# Substitutions in a minibinder against ThiS

The target is the sulfur carrier protein ThiS from an Akkermansiaceae bacterium.

Target sequence: MISASKISLIAKTARFPNNSLSGGNYFMKIHLNGNPHELEKPIHLADLLENIGFGGKPVVVELNEEAVFPRDYSKVIVEEGARVEVVTLAAGG

Starting binder: MEKEVIEKLLKIIKRIKKDGYFDDIEEEIEYLLKKYPDNELVRELYNLFIVAKDQKKSNLSRAIRKHLNYFEKFFKEELKQ

A model of the two together, with the target as the first chain:
Amino acid sequence: MISASKISLIAKTARFPNNSLSGGNYFMKIHLNGNPHELEKPIHLADLLENIGFGGKPVVVELNEEAVFPRDYSKVIVEEGARVEVVTLAAGG
Amino acid sequence: MEKEVIEKLLKIIKRIKKDGYFDDIEEEIEYLLKKYPDNELVRELYNLFIVAKDQKKSNLSRAIRKHLNYFEKFFKEELKQ
Repeated sequence: MISASKISLIAKTARFPNNSLSGGNYFMKIHLNGNPHELEKPIHLADLLENIGFGGKPVVVELNEEAVFPRDYSKVIVEEGARVEVVTLAAGG
Repeated sequence: MEKEVIEKLLKIIKRIKKDGYFDDIEEEIEYLLKKYPDNELVRELYNLFIVAKDQKKSNLSRAIRKHLNYFEKFFKEELKQ
């Protein structure tokens, strides 16, 4: 019989077996407007913006406290621990 | 792009940094976007000004200020050439 502490560990990992150990190589974490945001791997800033619904929209972006211009979105890589600030139109918050 | 247009854009940027966005700036930028529809700098400035317009006055975010500073520096260098 599995002990109670072993069962608790198994239940913790079994609860989300598809991503229960997501603190490592399976998911990278960034900060998007001060909130945690998870990515499967590094992506271009252009792809991040499209994924979060701002593709082709007027936005102003700062990556790691540096301004990034639209012409550079496809050149800049968003990596583990990046801090992304996206300023957009105030469409109802 | 002609020096006269660059001087106008630089004046607009400085005005936004000092006092925030105003309605007459929007008319000037829309005119330039129509005149230079394929110019990436004009498109990027239009994008920046639209977002800046929404924030208004002293609420300009740090990201917007950094972009304004970049364009100010860039246009000052263009006027030297």

All structures and binding effects here were computed, and none was measured.

## Design 1

Changing the binder's R to E at position 15, Y to K at position 70 and F to Y at position 71 strengthened predicted binding. On helix 4, both 70 and 71 stayed against target F69, and K70 added a hydrogen bond to the backbone of target A67. Position 15 made no lasting contact either way, and binder N47 lost its hydrogen bond to target V59. The lysine's new bond may have helped, though no substitution was tested alone. This became the current lead.

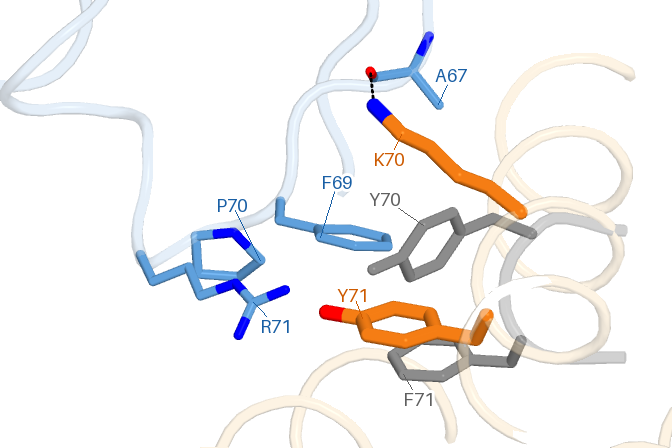
Y to K at position 70 and F to Y at position 71 near target A67 and F69, with old side chains gray, new ones orange and target residues blue. Dashes in these pictures mark polar contacts in a single prediction; the description keeps to bonds found in a majority of the models.

## Design 2

When the lead took on V to T at position 51, K to Q at position 66 and F to I at position 74, the result was a large predicted loss of binding. The complex could not be modelled reliably. Binder V51, on helix 3, had nestled among target P58, V59, V60 and V87, while K66 had formed a salt bridge with target E62. A hydroxyl in that greasy patch and the missing charge were both plausible causes.

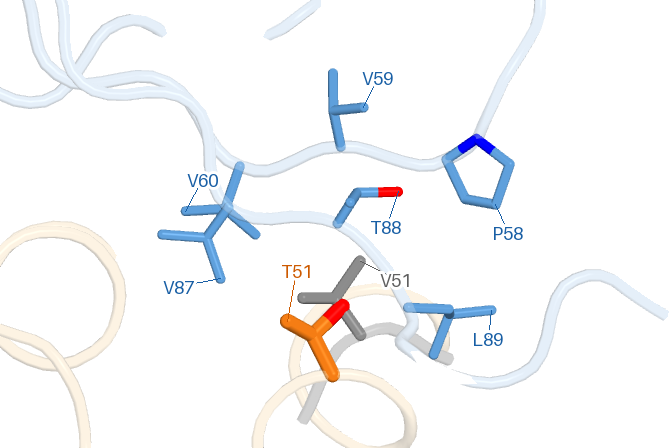
V to T at position 51 among target P58, V59, V60 and V87.

## Design 3

With L to M at position 41, A to M at position 63 and K to D at position 70, the target was predicted to be held far more weakly. No dependable binding mode emerged. Binder A63 had rested against target E62, where methionine may have been too long, and aspartate could not replace the lysine's hydrogen bond to a backbone carbonyl. Binder L41 had only grazed target R71.

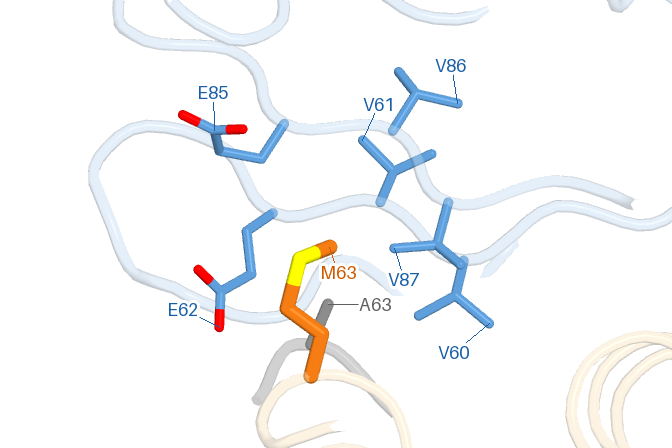
A to M at position 63 near target V60, E62, E85 and V87.

## Design 4

L to K at position 60 probably made little difference to binding, going by the prediction. The leucine had no lasting contact, whereas the lysine reached target V87. Binder Q55 gained contacts with target V87 and T88, and binder F74 with target F69, but binder I64 left target V60. The lead stayed as it was.

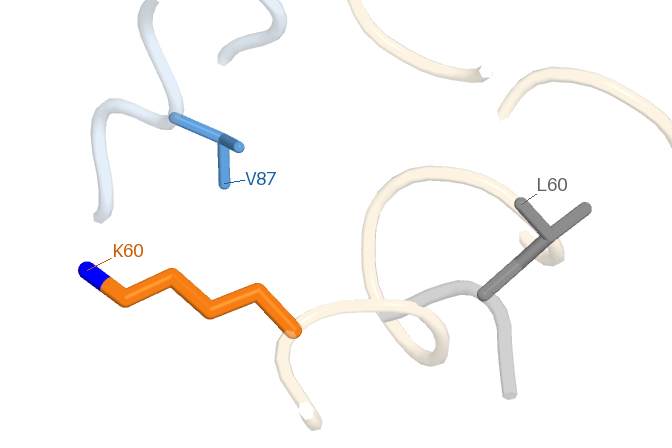
L to K at position 60 beside target V87, with the old binder superimposed on the new pose.

## Design 5

As for D to A at position 54, it left predicted affinity about as it was. The aspartate had touched target L89 and A90 and hydrogen-bonded to the A90 backbone. Alanine kept only L89, which binder I50 stopped touching. The hydrogen bond thus looked dispensable, perhaps because it barely repaid the cost of taking a carboxylate out of water. The substitution was not kept here.

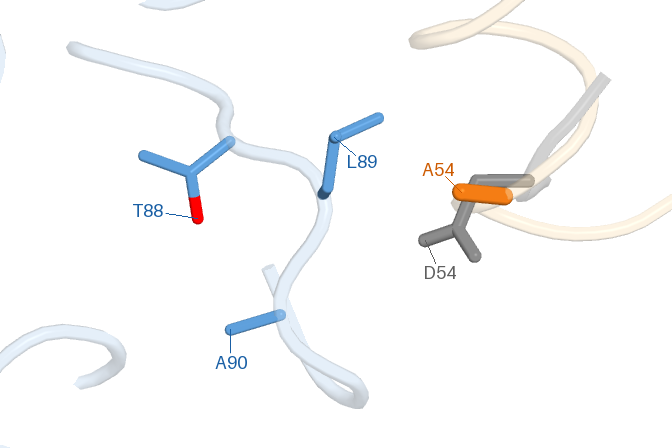
D to A at position 54 beside target T88, L89 and A90.

## Design 6

With Y to W at position 71, modelled binding was essentially untouched. Both rings lay against target F69, and the larger one found no new partner. The site appeared to accept different aromatics, and the lead retained tyrosine.

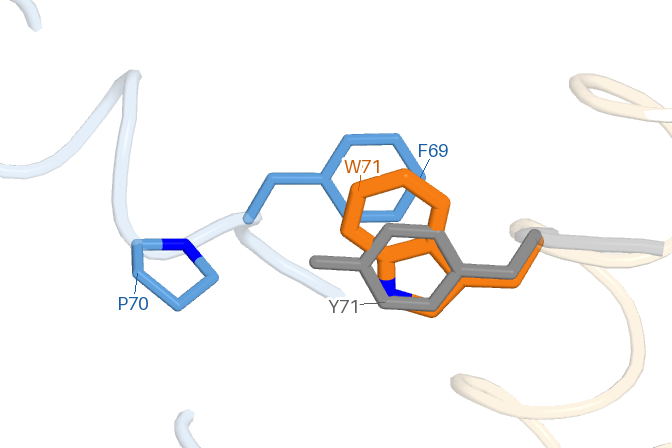
Y to W at position 71 beside target F69 and P70.

## Design 7

Combining N to D at position 47, D to A at position 54 and L to K at position 60 strengthened predicted binding. Binder position 47 stayed against target P58, and A54 again kept only target L89. This time K60 formed a salt bridge with target E85 as well as touching V87. The new contacts of Q55 and F74 returned, including a hydrogen bond from Q55 to the target's T88 backbone.

The substitutions at 54 and 60 had each been neutral alone, so the gain seemed to depend on a combination, possibly through the new salt bridge. All three were carried forward.

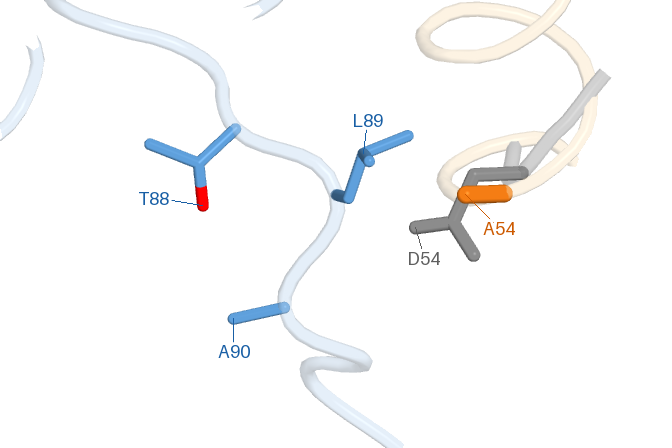
D to A at position 54 near target T88, L89 and A90.

## Design 8

Giving the current lead R to Y at position 62, K to T at position 70 and F to H at position 74 brought a large predicted loss of binding. Binder Y62 did settle against target E62. However, T70 kept only target F69, losing the lysine's packing and hydrogen bond with target A67, and H74 gave up the phenylalanine's contacts with target F69 and R71. Binder K60 also left target V87. A loosened grip around F69 was a likely explanation.

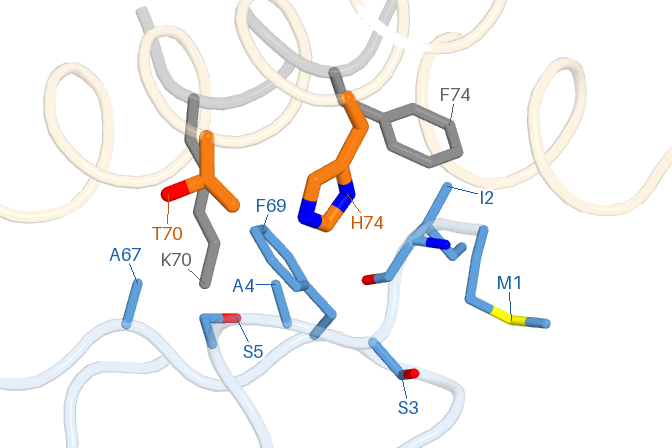
K to T at position 70 and F to H at position 74 near target A67 and F69.

## Design 9

After Q to W at position 55, K to V at position 60 and Y to I at position 71, the target was expected to be held much more weakly. The binder could not be placed with confidence. Tryptophan may have crowded the glutamine's site by target V87 and T88, valine could not pair with target E85, and isoleucine offered target F69 no ring. Their separate costs were unknown.

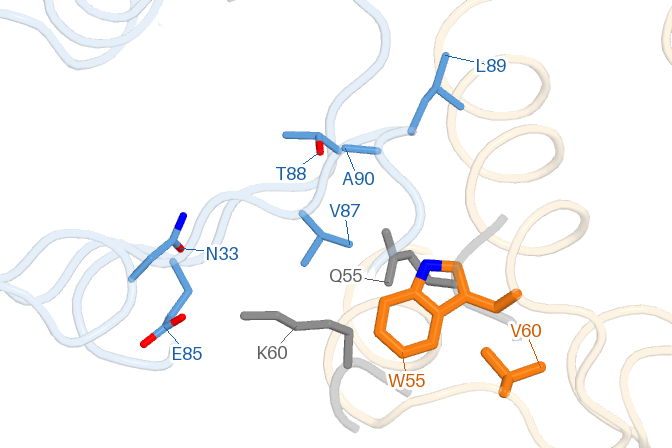
Q to W at position 55 and K to V at position 60 near target E85, V87 and T88, with the variant overlaid on the earlier pose.

## Design 10

R to F at position 62 probably made no real difference to predicted binding. The arginine had only brushed target E62, and the phenylalanine found no consistent partner, so there was apparently little to lose. Arginine stayed.

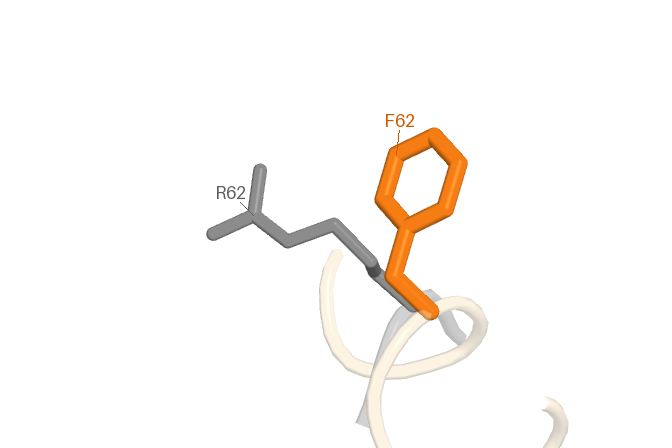
R to F at position 62, with no target residue near enough to be drawn.

## Design 11

Next came L to V at position 41, I to A at position 50 and K to L at position 70, which weakened predicted affinity. Binder position 41 remained marginal. I50 had covered target P58 and L89, whereas alanine scarcely reached L89. Binder L70 still lay against target A67 and F69 but could not donate the hydrogen bond, and K60 slipped off target V87. The reduced nonpolar packing may have mattered, alone or with the lost bond.

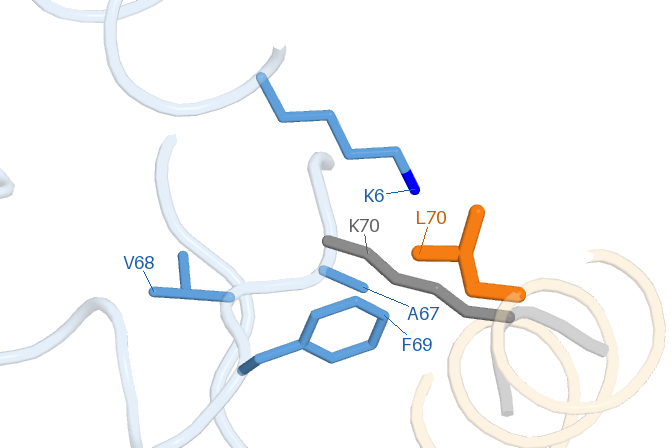
K to L at position 70 beside target A67, V68 and F69.

## Design 12

When D to N at position 47 was made, modelled binding was practically unaffected. Either residue sat against target P58. This reversal suggested that the gain in design 7 owed little to the aspartate and more to A54 and K60 together. The lead kept D47.

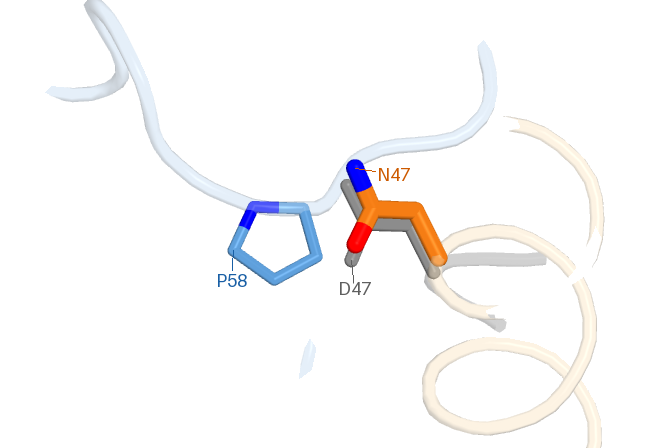
D to N at position 47 beside target P58.

## Design 13

E to A at position 44, I to Y at position 50 and A to E at position 63 greatly weakened predicted binding. No trustworthy complex was obtained. Glutamate at binder position 63 would have faced target E62, inviting repulsion. Shortening E44 probably removed its contact with target P70, and tyrosine may have fitted poorly against target P58 and L89.

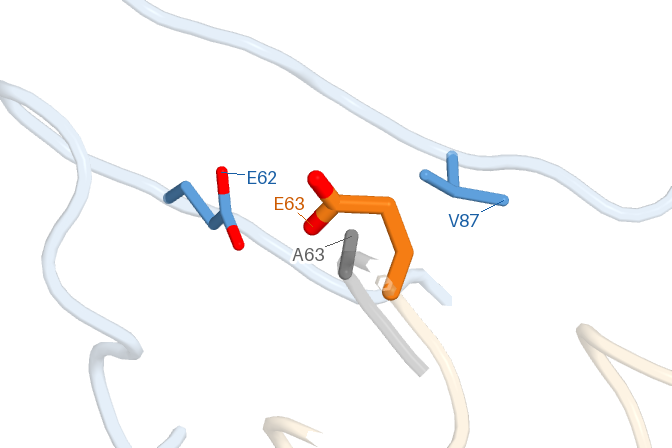
A to E at position 63 near target E62 and V87, with the variant overlaid on the earlier pose.

## Design 14

When the lead took on A to V at position 63, the result was a predicted improvement in binding. Valine kept the alanine's contact with target E62 and extended to V87. Binder L48 also met target V60, V51 reached T88, and R62 formed a salt bridge with target E62. A compact nonpolar branch seemed to fill spare room, where the longer methionine and charged glutamate may not have fitted. This became the current lead.

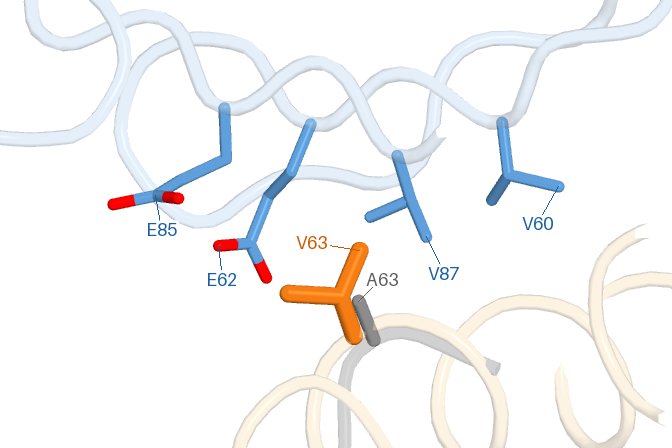
A to V at position 63 among target V60, E62, E85 and V87.

## Design 15

With L to V at position 41, V to K at position 51 and K to E at position 66, the predicted hold on the target was far weaker. The modelling gave no convincing arrangement. Lysine would have pushed a charge into the nonpolar patch around binder V51, and E66 would have turned attraction to target E62 into repulsion. As in design 2, positions 51 and 66 changed together, so their effects could not be separated.

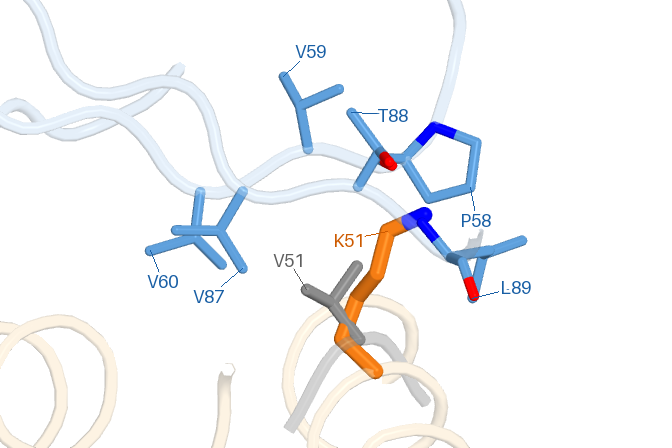
V to K at position 51 among target P58, V60, V87 and L89, with the variant overlaid on the earlier pose.

## Design 16

K to E at position 60, I to R at position 64 and K to I at position 70 probably impaired binding severely, according to the prediction. The binder's placement was left uncertain. E60 would have put a like charge opposite target E85, and R64 a long, charged chain near target V87. I70 could not hydrogen-bond to target A67 as lysine had. Any of these could have contributed.

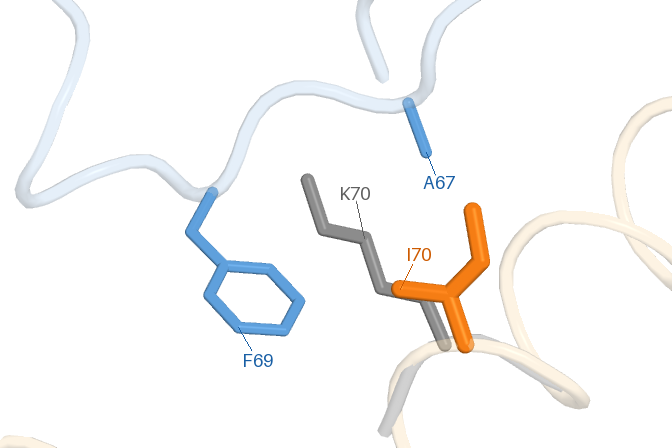
K to I at position 70 near target A67 and F69, with the variant overlaid on the earlier pose.

## Design 17

As for H to A at position 67, it improved predicted affinity. The histidine had contacted target V60, V61 and A67 and hydrogen-bonded to the backbones of V61 and V68. Alanine only skimmed target V60 and A67. Binder K70 also lost its hydrogen bond, while V63 gained contact with target E85. The contacts did not explain the gain, though removing a bulky polar ring may have let helix 4 sit more comfortably. The substitution was kept.

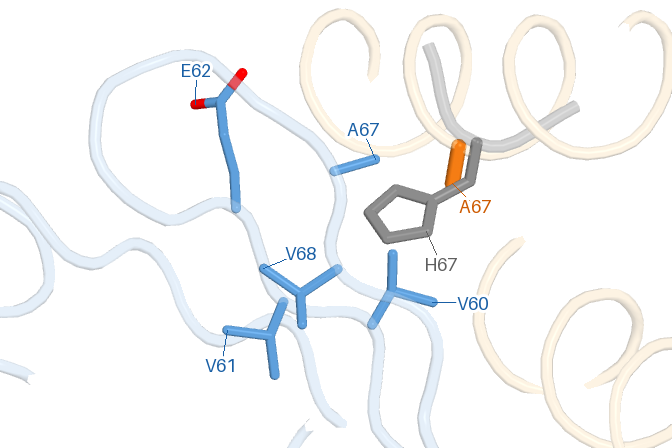
H to A at position 67 near target V60, V61, A67 and V68.

## What this target wants from a binder

Design 17 was the best overall, with a confidently modelled interface and far better predicted binding than the start. It carried the substitutions of designs 1, 7, 14 and 17.

Final binder: MEKEVIEKLLKIIKEIKKDGYFDDIEEEIEYLLKKYPDNELVRELYDLFIVAKAQKKSNKSRVIRKALNKYEKFFKEELKQ

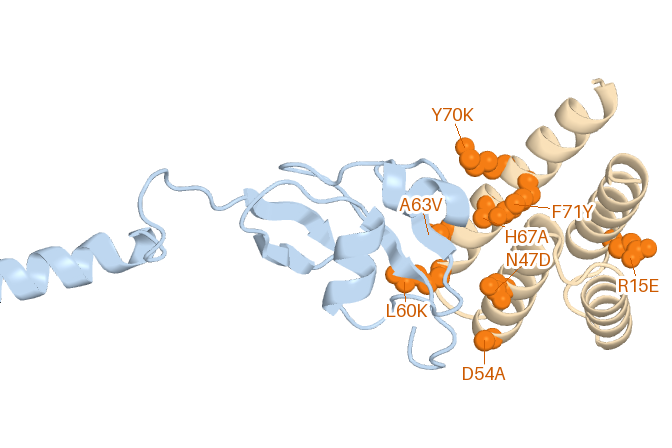
The whole final complex, with the target pale blue, the binder pale orange and side chains that differ from the start as orange spheres.

The predictions favored nonpolar side chains on helix 3, with binder V51 central and L48, I50 and A54 around it, covering the target's P58 to V60 and V87 to L89. Binder Q55 added hydrogen bonds to the target's T88 and A90 backbone, and E44 paired with target R71.

On helix 4, they favored lysines at 60 and 66 facing target E85 and E62, valine at 63 and a small alanine at 67. Target F69 was covered by binder K70 and aromatics at 71 and 74. The lysine's hydrogen bond proved dispensable, so its long chain and charge may have mattered more. Binder positions 47 and 62 tolerated the single substitutions tried.

The predictions argued against polar or charged residues at binder position 51, acids at 60, 63, 66 or 70, and giving up the rings of Y71 and F74 for aliphatic or polar side chains. These warnings all came from combined substitutions, so they are less certain than the individually predicted gains from valine at 63 and alanine at 67.